# Side-chain changes in a minibinder against a Sphingomonas globin domain-containing protein

Target sequence: MHARQIEQIRDTFVHVLFDPERAAGVFYGRLFDLAPETRPLFKSDMDEQGRVLIRSLATIITGLSRFDAMVPTLTDLAIRHDGYGVRRDHYAIVGTAIIDMLEVVCPDDFDDSVRAAWIEAYGLIADTMIAAAYPPSPNADAITG

Starting binder, 67 residues: SIATQRRLFQKLYRKLKKEADEKGGLTARQVLNIARARFLQVMGVDLSEEQALAFLEDSPDYAEVAA

This is the structural model for those sequences.
């Protein structure tokens, strides 16, 4: 990621930092609209779950300029989510819900360039987490079986 | 990084200060302390009042809050 994209992400994250409970509420509302089957994966204390979500996002966005240093943290997070029953396809849905939440809380600042920066950042995060939780089989170039 | 935390804190303070000015009734120091509490809640970083002031030293906001 370019330094400019990281700055755009951090600038727009200020709206989440400003009102974290609203941001979490919008995210979960959108997540459960997109994927009602995910609701049982979360515990009954949605206020605590929201705080954990927002803290994780804060950790991630502050570490974007040193993404390699984030890999152990993302690996632990991915393994924990797999233990909860989160599947590979849920990562795409979560990404959509994050973007949709940002469009609500950043109405004046969330243009196509900022959206693209967030999509790229989430793609890096999700790819890292998916690789950690669902290690790939040998590539198609493996010898004929 | 410290530079990333400083920039996020400056932007948080500015946004909180703008809202407080529109509603009235809060001093710059009270806004600083709200920003410190929010920064601890979200970022997990417990800035002392002195550290928070230092984060604002290179911002146009500093003169009012330091007074």
């Amino acid at each position: 990621m370019h330094a400019r994209q990281i700055e755009q992400i951090r600038d727009t994250f200020v709206h989440v930092l400003f009102d974290p409970e609203r941001a979490a509420g919008v995210f979960y509302g959108r997540l459960f609209d997109l994927a009602p089957e995910t609701r049982p994966l979360f515990k009954s204390d949605m206020d605590e779950q929201g705080r954990v979500l927002i803290r994780s996002l804060a950790t991630i966005i502050t570490g974007l300029s040193r993404f390699d240093a984030m890999v152990p943290t993302l690996t632990d997070l991915a393994i924990r989510h797999d233990g909860y029953g989160v599947r590979r396809d849920h990562y795409a849905i979560v990404g959509t819900a994050i973007i949709d939440m940002l469009e609500v809380v950043c109405p004046d600042d969330f243009d196509d360039s900022v959206r693209a920066a967030w999509i790229e950042a989430y793609g890096l995060i999700a790819d890292t987490m998916i690789a950690a939780a669902y290690p790939p089989s040998p590539n198609a170039d493996a010898i004929t079986g | 990084s410290i530079a990333t935390q400083r920039r996020l804190f400056q932007k948080l303070y500015r946004k909180l200060k703008k809202e407080a000015d529109e509603k009235g009734g809060l001093t710059a120091r009270q806004v600083l302390n709200i920003a410190r509490a929010r920064f601890l809640q979200v970022m997990g970083v417990d800035l002392s009042e002195e550290q928070a002031l230092a984060f604002l030293e290179d911002s146009p906001d500093y003169a009012e809050v330091a007074a």

The site on this globin domain-containing protein was largely helical. Target residues Phe13, Val14, Leu17, Phe18, Pro20 and Ile54 formed a hydrophobic patch, bordered by the polar Glu7, Arg10, Asp11, His15, Glu21 and Arg55. The binder's first helix ran along the target from Glu7 to Phe18, while its second met the region around Leu17, Pro20 and Arg55.

All structures and binding effects described here were computed rather than measured. Each variant was built on, and compared with, the current lead, meaning the best design up to that point.

## L8Q and E19D

With L8Q and E19D in helix 1, predicted binding was stronger than for the starting design. Binder Leu8 had rested against target Arg10. Gln8 kept that contact, hydrogen-bonded to the Arg10 backbone and reached target Val14, while binder Asp19 lay against target Phe18 as the glutamate had.

Elsewhere, binder Lys11 gained a salt bridge to target Asp109, binder Thr4 left target Thr62, and binder Val42 lost its backbone hydrogen bond to target Arg55. The glutamine's hydrogen bond may have helped, but this pair could not separate the changes. Both were carried forward.

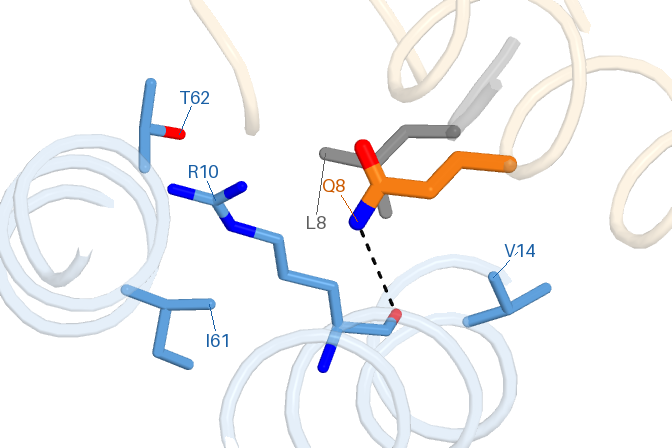
L8Q beside target Arg10, Val14, Ile61 and Thr62, with the old side chain gray, the new one orange and target residues blue. Throughout, dashed lines are the polar contacts of just the one model drawn; only those that persist from model to model count as bonds in the text.

## K15R and M43L

The variant combining K15R in helix 1 with M43L in helix 2 ranked better and became the current lead. Like the lysine, binder Arg15 hydrogen-bonded to target His15 and lay against Phe18. It gave up packing against His15 but reached the backbone of target Val105 with a hydrogen bond. Binder Met43 had touched target Phe13 and Leu17, and Leu43 kept only Leu17. Binder Leu12 also gained contact with target Val14, as did binder Arg38 with target Leu17.

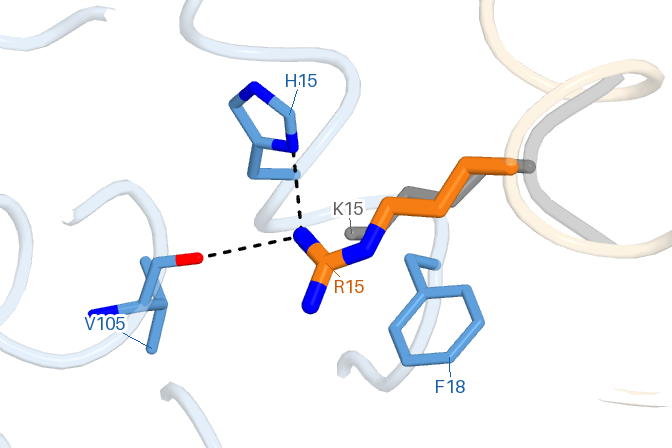
K15R with target His15, Phe18 and Val105.

## R15A and L16G

Predicted binding became far weaker when R15A and L16G were made together. Both helix 1 positions had covered target Phe18 and now only grazed it, and the arginine's hydrogen bonds to target His15 and Val105 were gone. Uncovering the aromatic ring probably cost hydrophobic contact, and glycine may also have destabilized the helix. Neither change was kept.

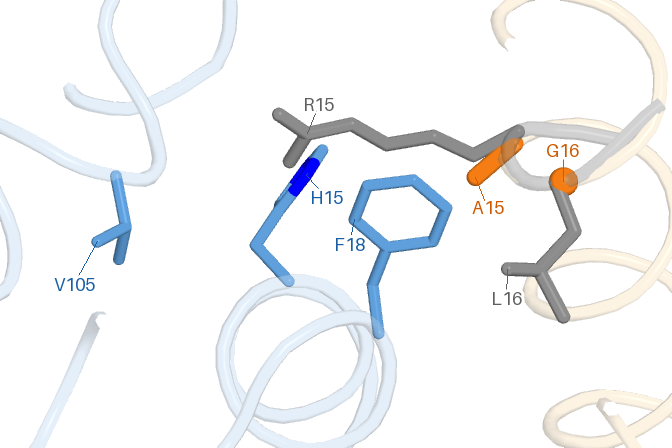
R15A and L16G near target His15, Phe18 and Val105.

## R15K

Restoring lysine through R15K alone ranked worse. Binder Lys15 contacted target His15 and Phe18 but lacked the hydrogen bond to the target Val105 backbone. Since binder Leu43 remained, this comparison isolated an advantage of arginine over lysine, perhaps from its longer reach or broader surface. Arg15 stayed in the current lead.

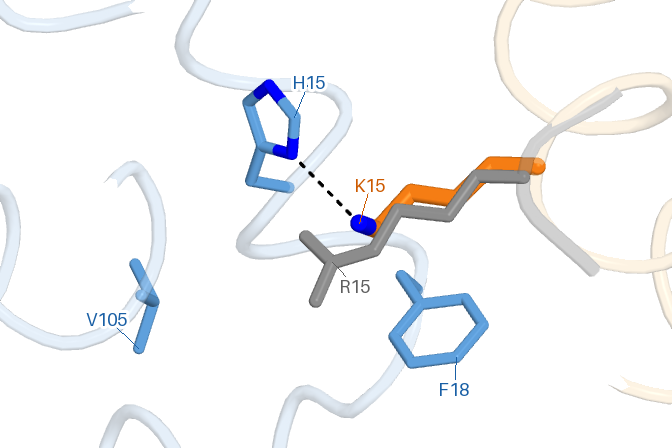
R15K alongside target His15, Phe18 and Val105.

## D19S and F39T

Pairing D19S in helix 1 with F39T in helix 2 gave a variant that ranked far worse and was dropped. Binder Ser19 still touched target Phe18. Binder Phe39 had only brushed target Leu17, and Thr39 made no lasting contact. In addition, binder Arg38 lost its hold on target Leu17, and binder Arg15 its bond to target Val105. The direct contacts of the changed residues hardly explained so large a loss, although Phe39 may have supported the binder's own packing.

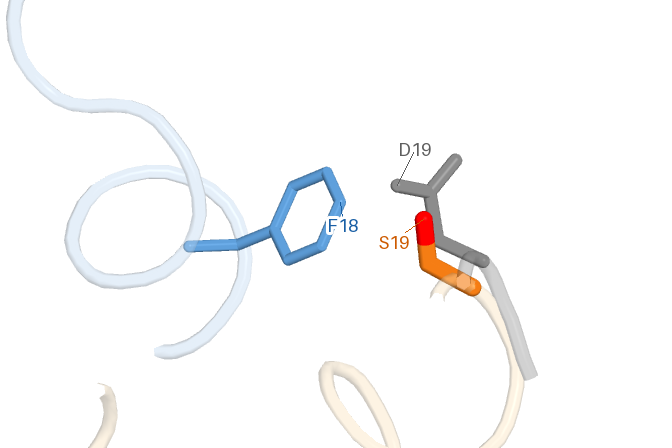
D19S next to target Phe18.

## A54S

A54S left predicted binding essentially unchanged. Neither alanine nor serine at this position in the binder's third helix made a persistent target contact, consistent with a mild change away from the interface. The current lead kept alanine.

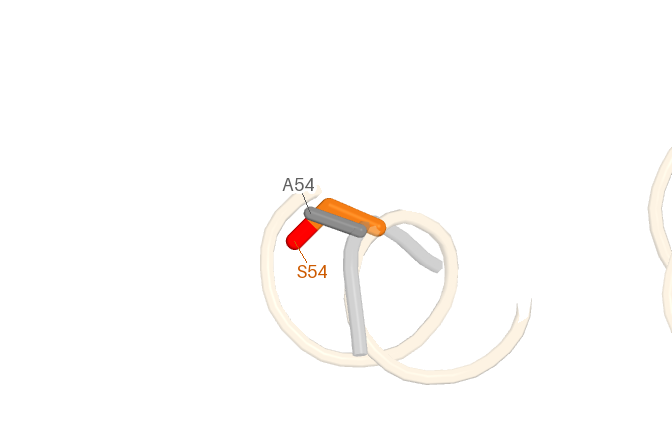
A54S, with no target residue near enough to be drawn.

## T4I and R15K

Together, the helix 1 changes T4I and R15K weakened predicted binding. Binder Ile4 settled against target Arg10, which threonine had only skimmed in the current lead. However, binder Lys15 again lacked the bond to target Val105, and binder Lys11 lost its hydrogen bond to the target Asp11 backbone and its salt bridge to Asp109. Any benefit from isoleucine was evidently too small to offset the lysine, and the pair was set aside.

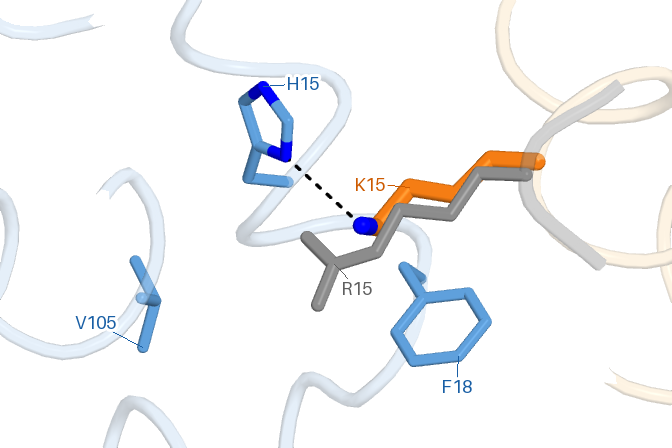
R15K from this pair, with target His15, Phe18 and Val105.

## R38V and F39D

The helix 2 variant carrying R38V and F39D ranked far worse. Binder Arg38 had hydrogen-bonded to the backbone of target Leu17 and Phe18 and lain against Leu17 and Pro20, while binder Phe39 lightly touched target Leu17. The variant could not be placed reliably on the target, so its contacts were unknown. Valine cannot make arginine's side-chain hydrogen bonds, and aspartate put a charge where an aromatic ring had been. Either could have contributed, and neither was kept.

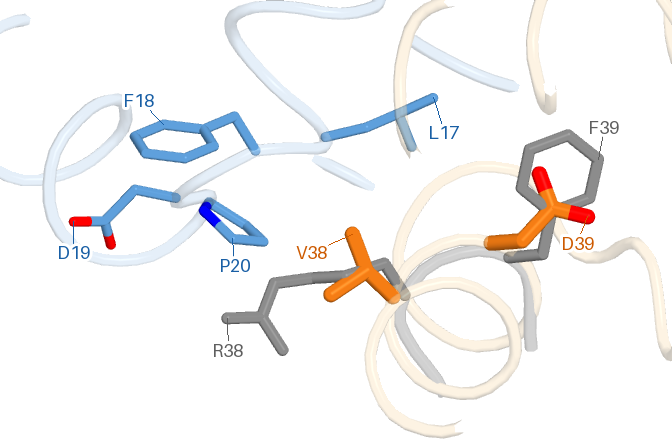
R38V and F39D laid onto the current lead's pose, with target Leu17, Phe18, Asp19 and Pro20.

## R7Q

R7Q ranked about level with the current lead. Binder Arg7, in helix 1, had formed a salt bridge with target Glu7, whereas Gln7 found no regular partner. Binder Lys11 also lost its hydrogen bond to the target Asp11 backbone. The salt bridge apparently added little, as is common for ion pairs that compete with water. Arg7 was retained.

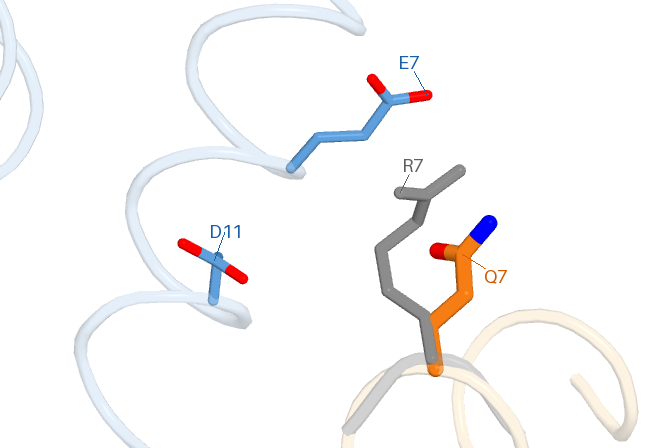
R7Q near target Glu7 and Asp11.

## D19S

On its own, D19S made no appreciable difference to predicted binding, and the current lead kept aspartate. Both side chains lay against target Phe18, so a negative charge seemed unnecessary here. This pointed to F39T, alone or in combination with the serine, as the source of the earlier pair's large loss.

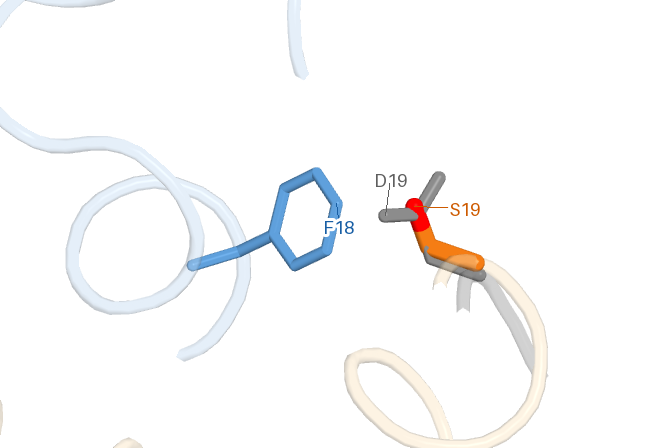
The single change D19S beside target Phe18.

## L12V and L40Q

Much weaker predicted binding followed from L12V in helix 1 and L40Q in helix 2. Binder Leu12 had spanned target Val14, Leu17 and Phe18, and the shorter valine no longer reached Phe18. Binder Leu40 had no consistent target contact in the current lead, and Gln40 only just met target Arg55. The binder's links from Lys11 to target Asp109 and from Arg15 to target Val105 also disappeared.

Poorer coverage of the hydrophobic patch was a plausible cause, though a polar residue at binder position 40 might also have disturbed the fold. Both leucines stayed.

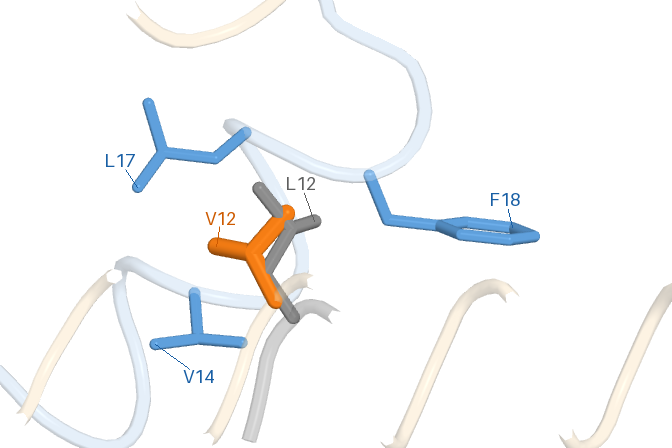
L12V facing target Val14, Leu17 and Phe18.

## R15L

R15L strengthened predicted binding and was carried forward. Binder Leu15 gave up the arginine's hydrogen bonds to target His15 and Val105 and instead packed against both His15 and Phe18. Binder Lys11 also came to rest on target His15.

Leucine thus outranked arginine, which had outranked lysine, so the Val105 bond was dispensable. Lysine had touched the same rings as leucine, suggesting that the advantage lay in covering them with a nonpolar side chain, without pulling a charge away from water.

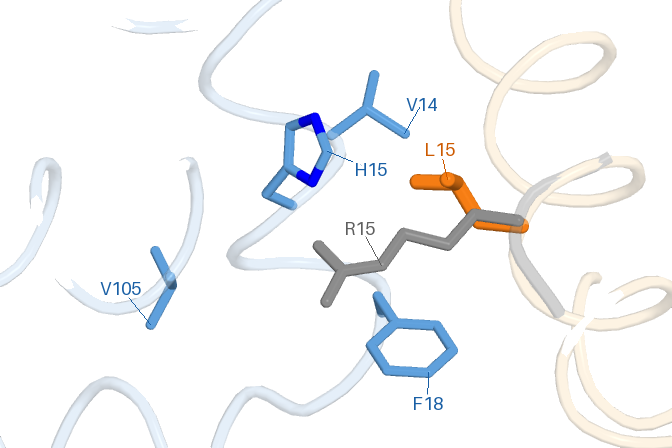
R15L among target Val14, His15, Phe18 and Val105.

## V42D

With V42D in helix 2, the design ranked far worse. Binder Val42 had nestled among target Phe13, Leu17, Pro20 and Ile54, and Asp42 retained only Leu17 and Ile54. A carboxylate in this hydrophobic pocket probably paid heavily for shedding water. A new hydrogen bond from binder Lys11 to target His15 did not compensate, and valine was kept.

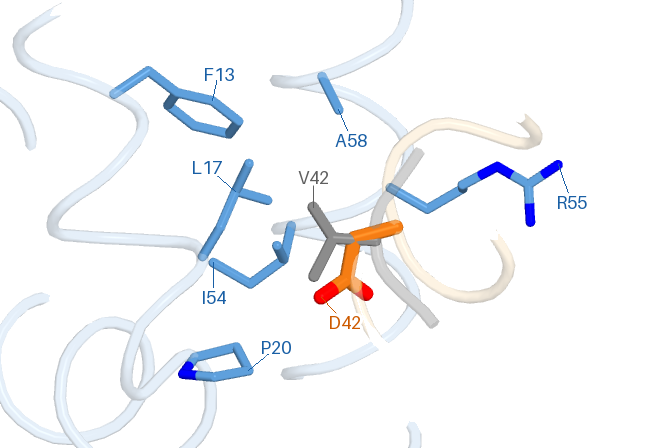
V42D surrounded by target Phe13, Leu17, Pro20, Ile54, Arg55 and Ala58.

## Q8V

Predicted binding was weaker with Q8V. Binder Val8 preserved the contact with target Val14 but could not hydrogen-bond to the Arg10 backbone, and binder Lys11 slipped off target His15. This single change supported a role for glutamine, whose methylene groups can pack while its amide reaches the target backbone. Gln8 remained.

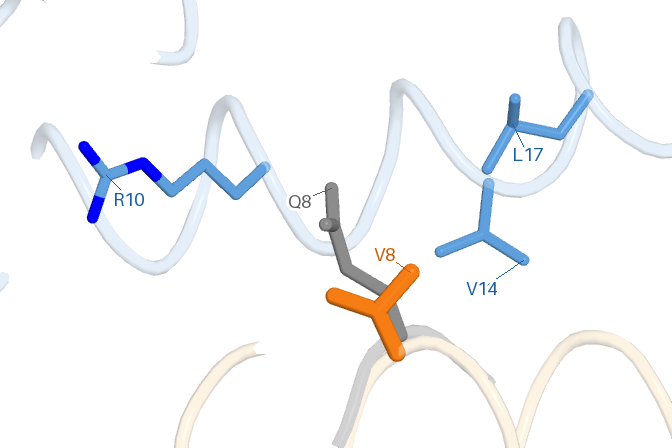
Q8V with target Arg10, Val14 and Leu17.

## Q8L and Q41E

Combining Q8L in helix 1 with Q41E in helix 2 ranked worse, leaving the current lead in place. Binder Leu8 leaned on target Arg10 but lost the hydrogen bond to its backbone and the contact with Val14. Binder Glu41 kept its backbone hydrogen bond to target Arg55 while losing the glutamine's bond to target Glu21. Binder Lys11 also parted from target His15 and Asp109, and binder Leu43 from target Leu17. This pair alone could not show which change mattered.

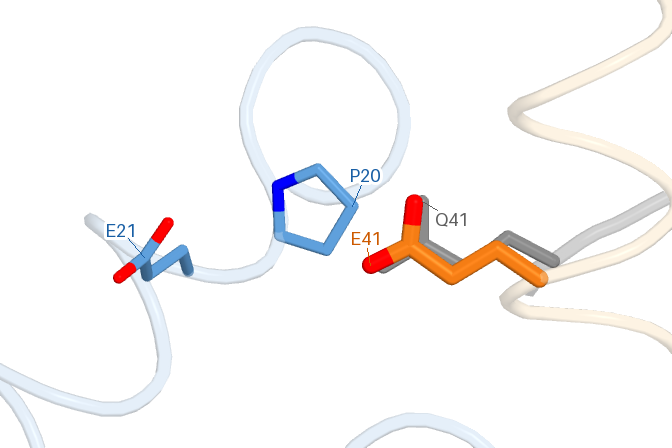
Q41E near target Pro20 and Glu21.

## Q8D and L12V

The helix 1 changes Q8D and L12V made predicted binding far weaker and were not kept. Binder Asp8 formed a salt bridge with target Arg10 in place of the glutamine's bond to the backbone and its Val14 contact. Binder Val12 touched only target Leu17, losing Val14 and Phe18, and binder Lys11 lost its salt bridge to target Asp109. Both variants containing L12V had now fallen sharply, which suggested a need for leucine's reach, although that change was never tested alone.

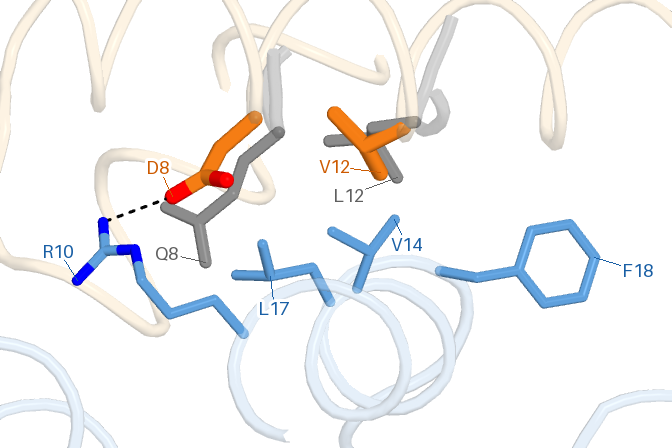
Q8D and L12V opposite target Arg10, Val14, Leu17 and Phe18.

## Q41E

Q41E by itself ranked about the same as the current lead and was not adopted. Binder Glu41 lost the hydrogen bond to target Glu21 but still bonded to target Arg55 through its own backbone. The Glu21 contact therefore seemed to matter little, making Q8L the likelier cause of the loss when the two changes were paired.

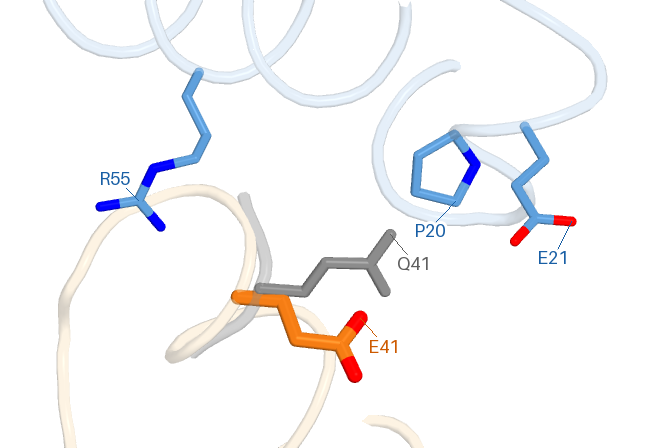
The single change Q41E with target Pro20, Glu21 and Arg55.

## The final design: L8Q, K15L, E19D and M43L

Best design overall: SIATQRRQFQKLYRLLKKDADEKGGLTARQVLNIARARFLQVLGVDLSEEQALAFLEDSPDYAEVAA

This design, the R15L variant, ranked far better than the start, and its interface was predicted with confidence. Of its changes, those at binder positions 8 and 15 had support from single-change variants, whereas E19D and M43L were never isolated.

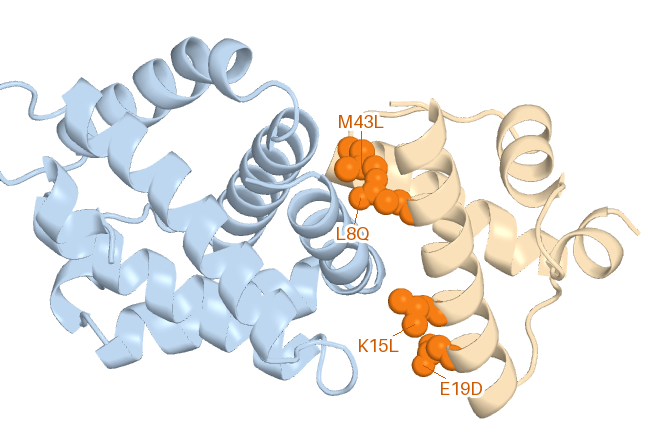
The whole final complex, with the target pale blue, the binder pale orange and side chains that differ from the start as orange spheres.

## What the predictions favored against this target

The predictions favored nonpolar coverage of the target's hydrophobic patch. In the binder, Leu15 lay over target His15 and Phe18, and Val42 occupied the pocket formed by target Phe13, Leu17, Pro20 and Ile54. Binder Leu12 and Leu16 completed the cover of target Phe18, although their support came only from paired changes.

Among polar residues, glutamine was favored at binder position 8, where it bonded to the target Arg10 backbone. Binder Arg38, which also gripped the target backbone, and its neighbor Phe39 looked worth preserving, again on paired evidence. Binder Lys11 bridged to target Asp11 and Asp109 but was never varied. Binder positions 7, 19, 41 and 54 tolerated the single changes tried.

The predictions argued against aspartate at binder position 42, charged residues in place of Leu15, and trading Gln8 for an aliphatic side chain. With less certainty about the individual changes, they also disfavored shortening the side chains around target Phe18 or replacing binder Phe39 with a small polar residue.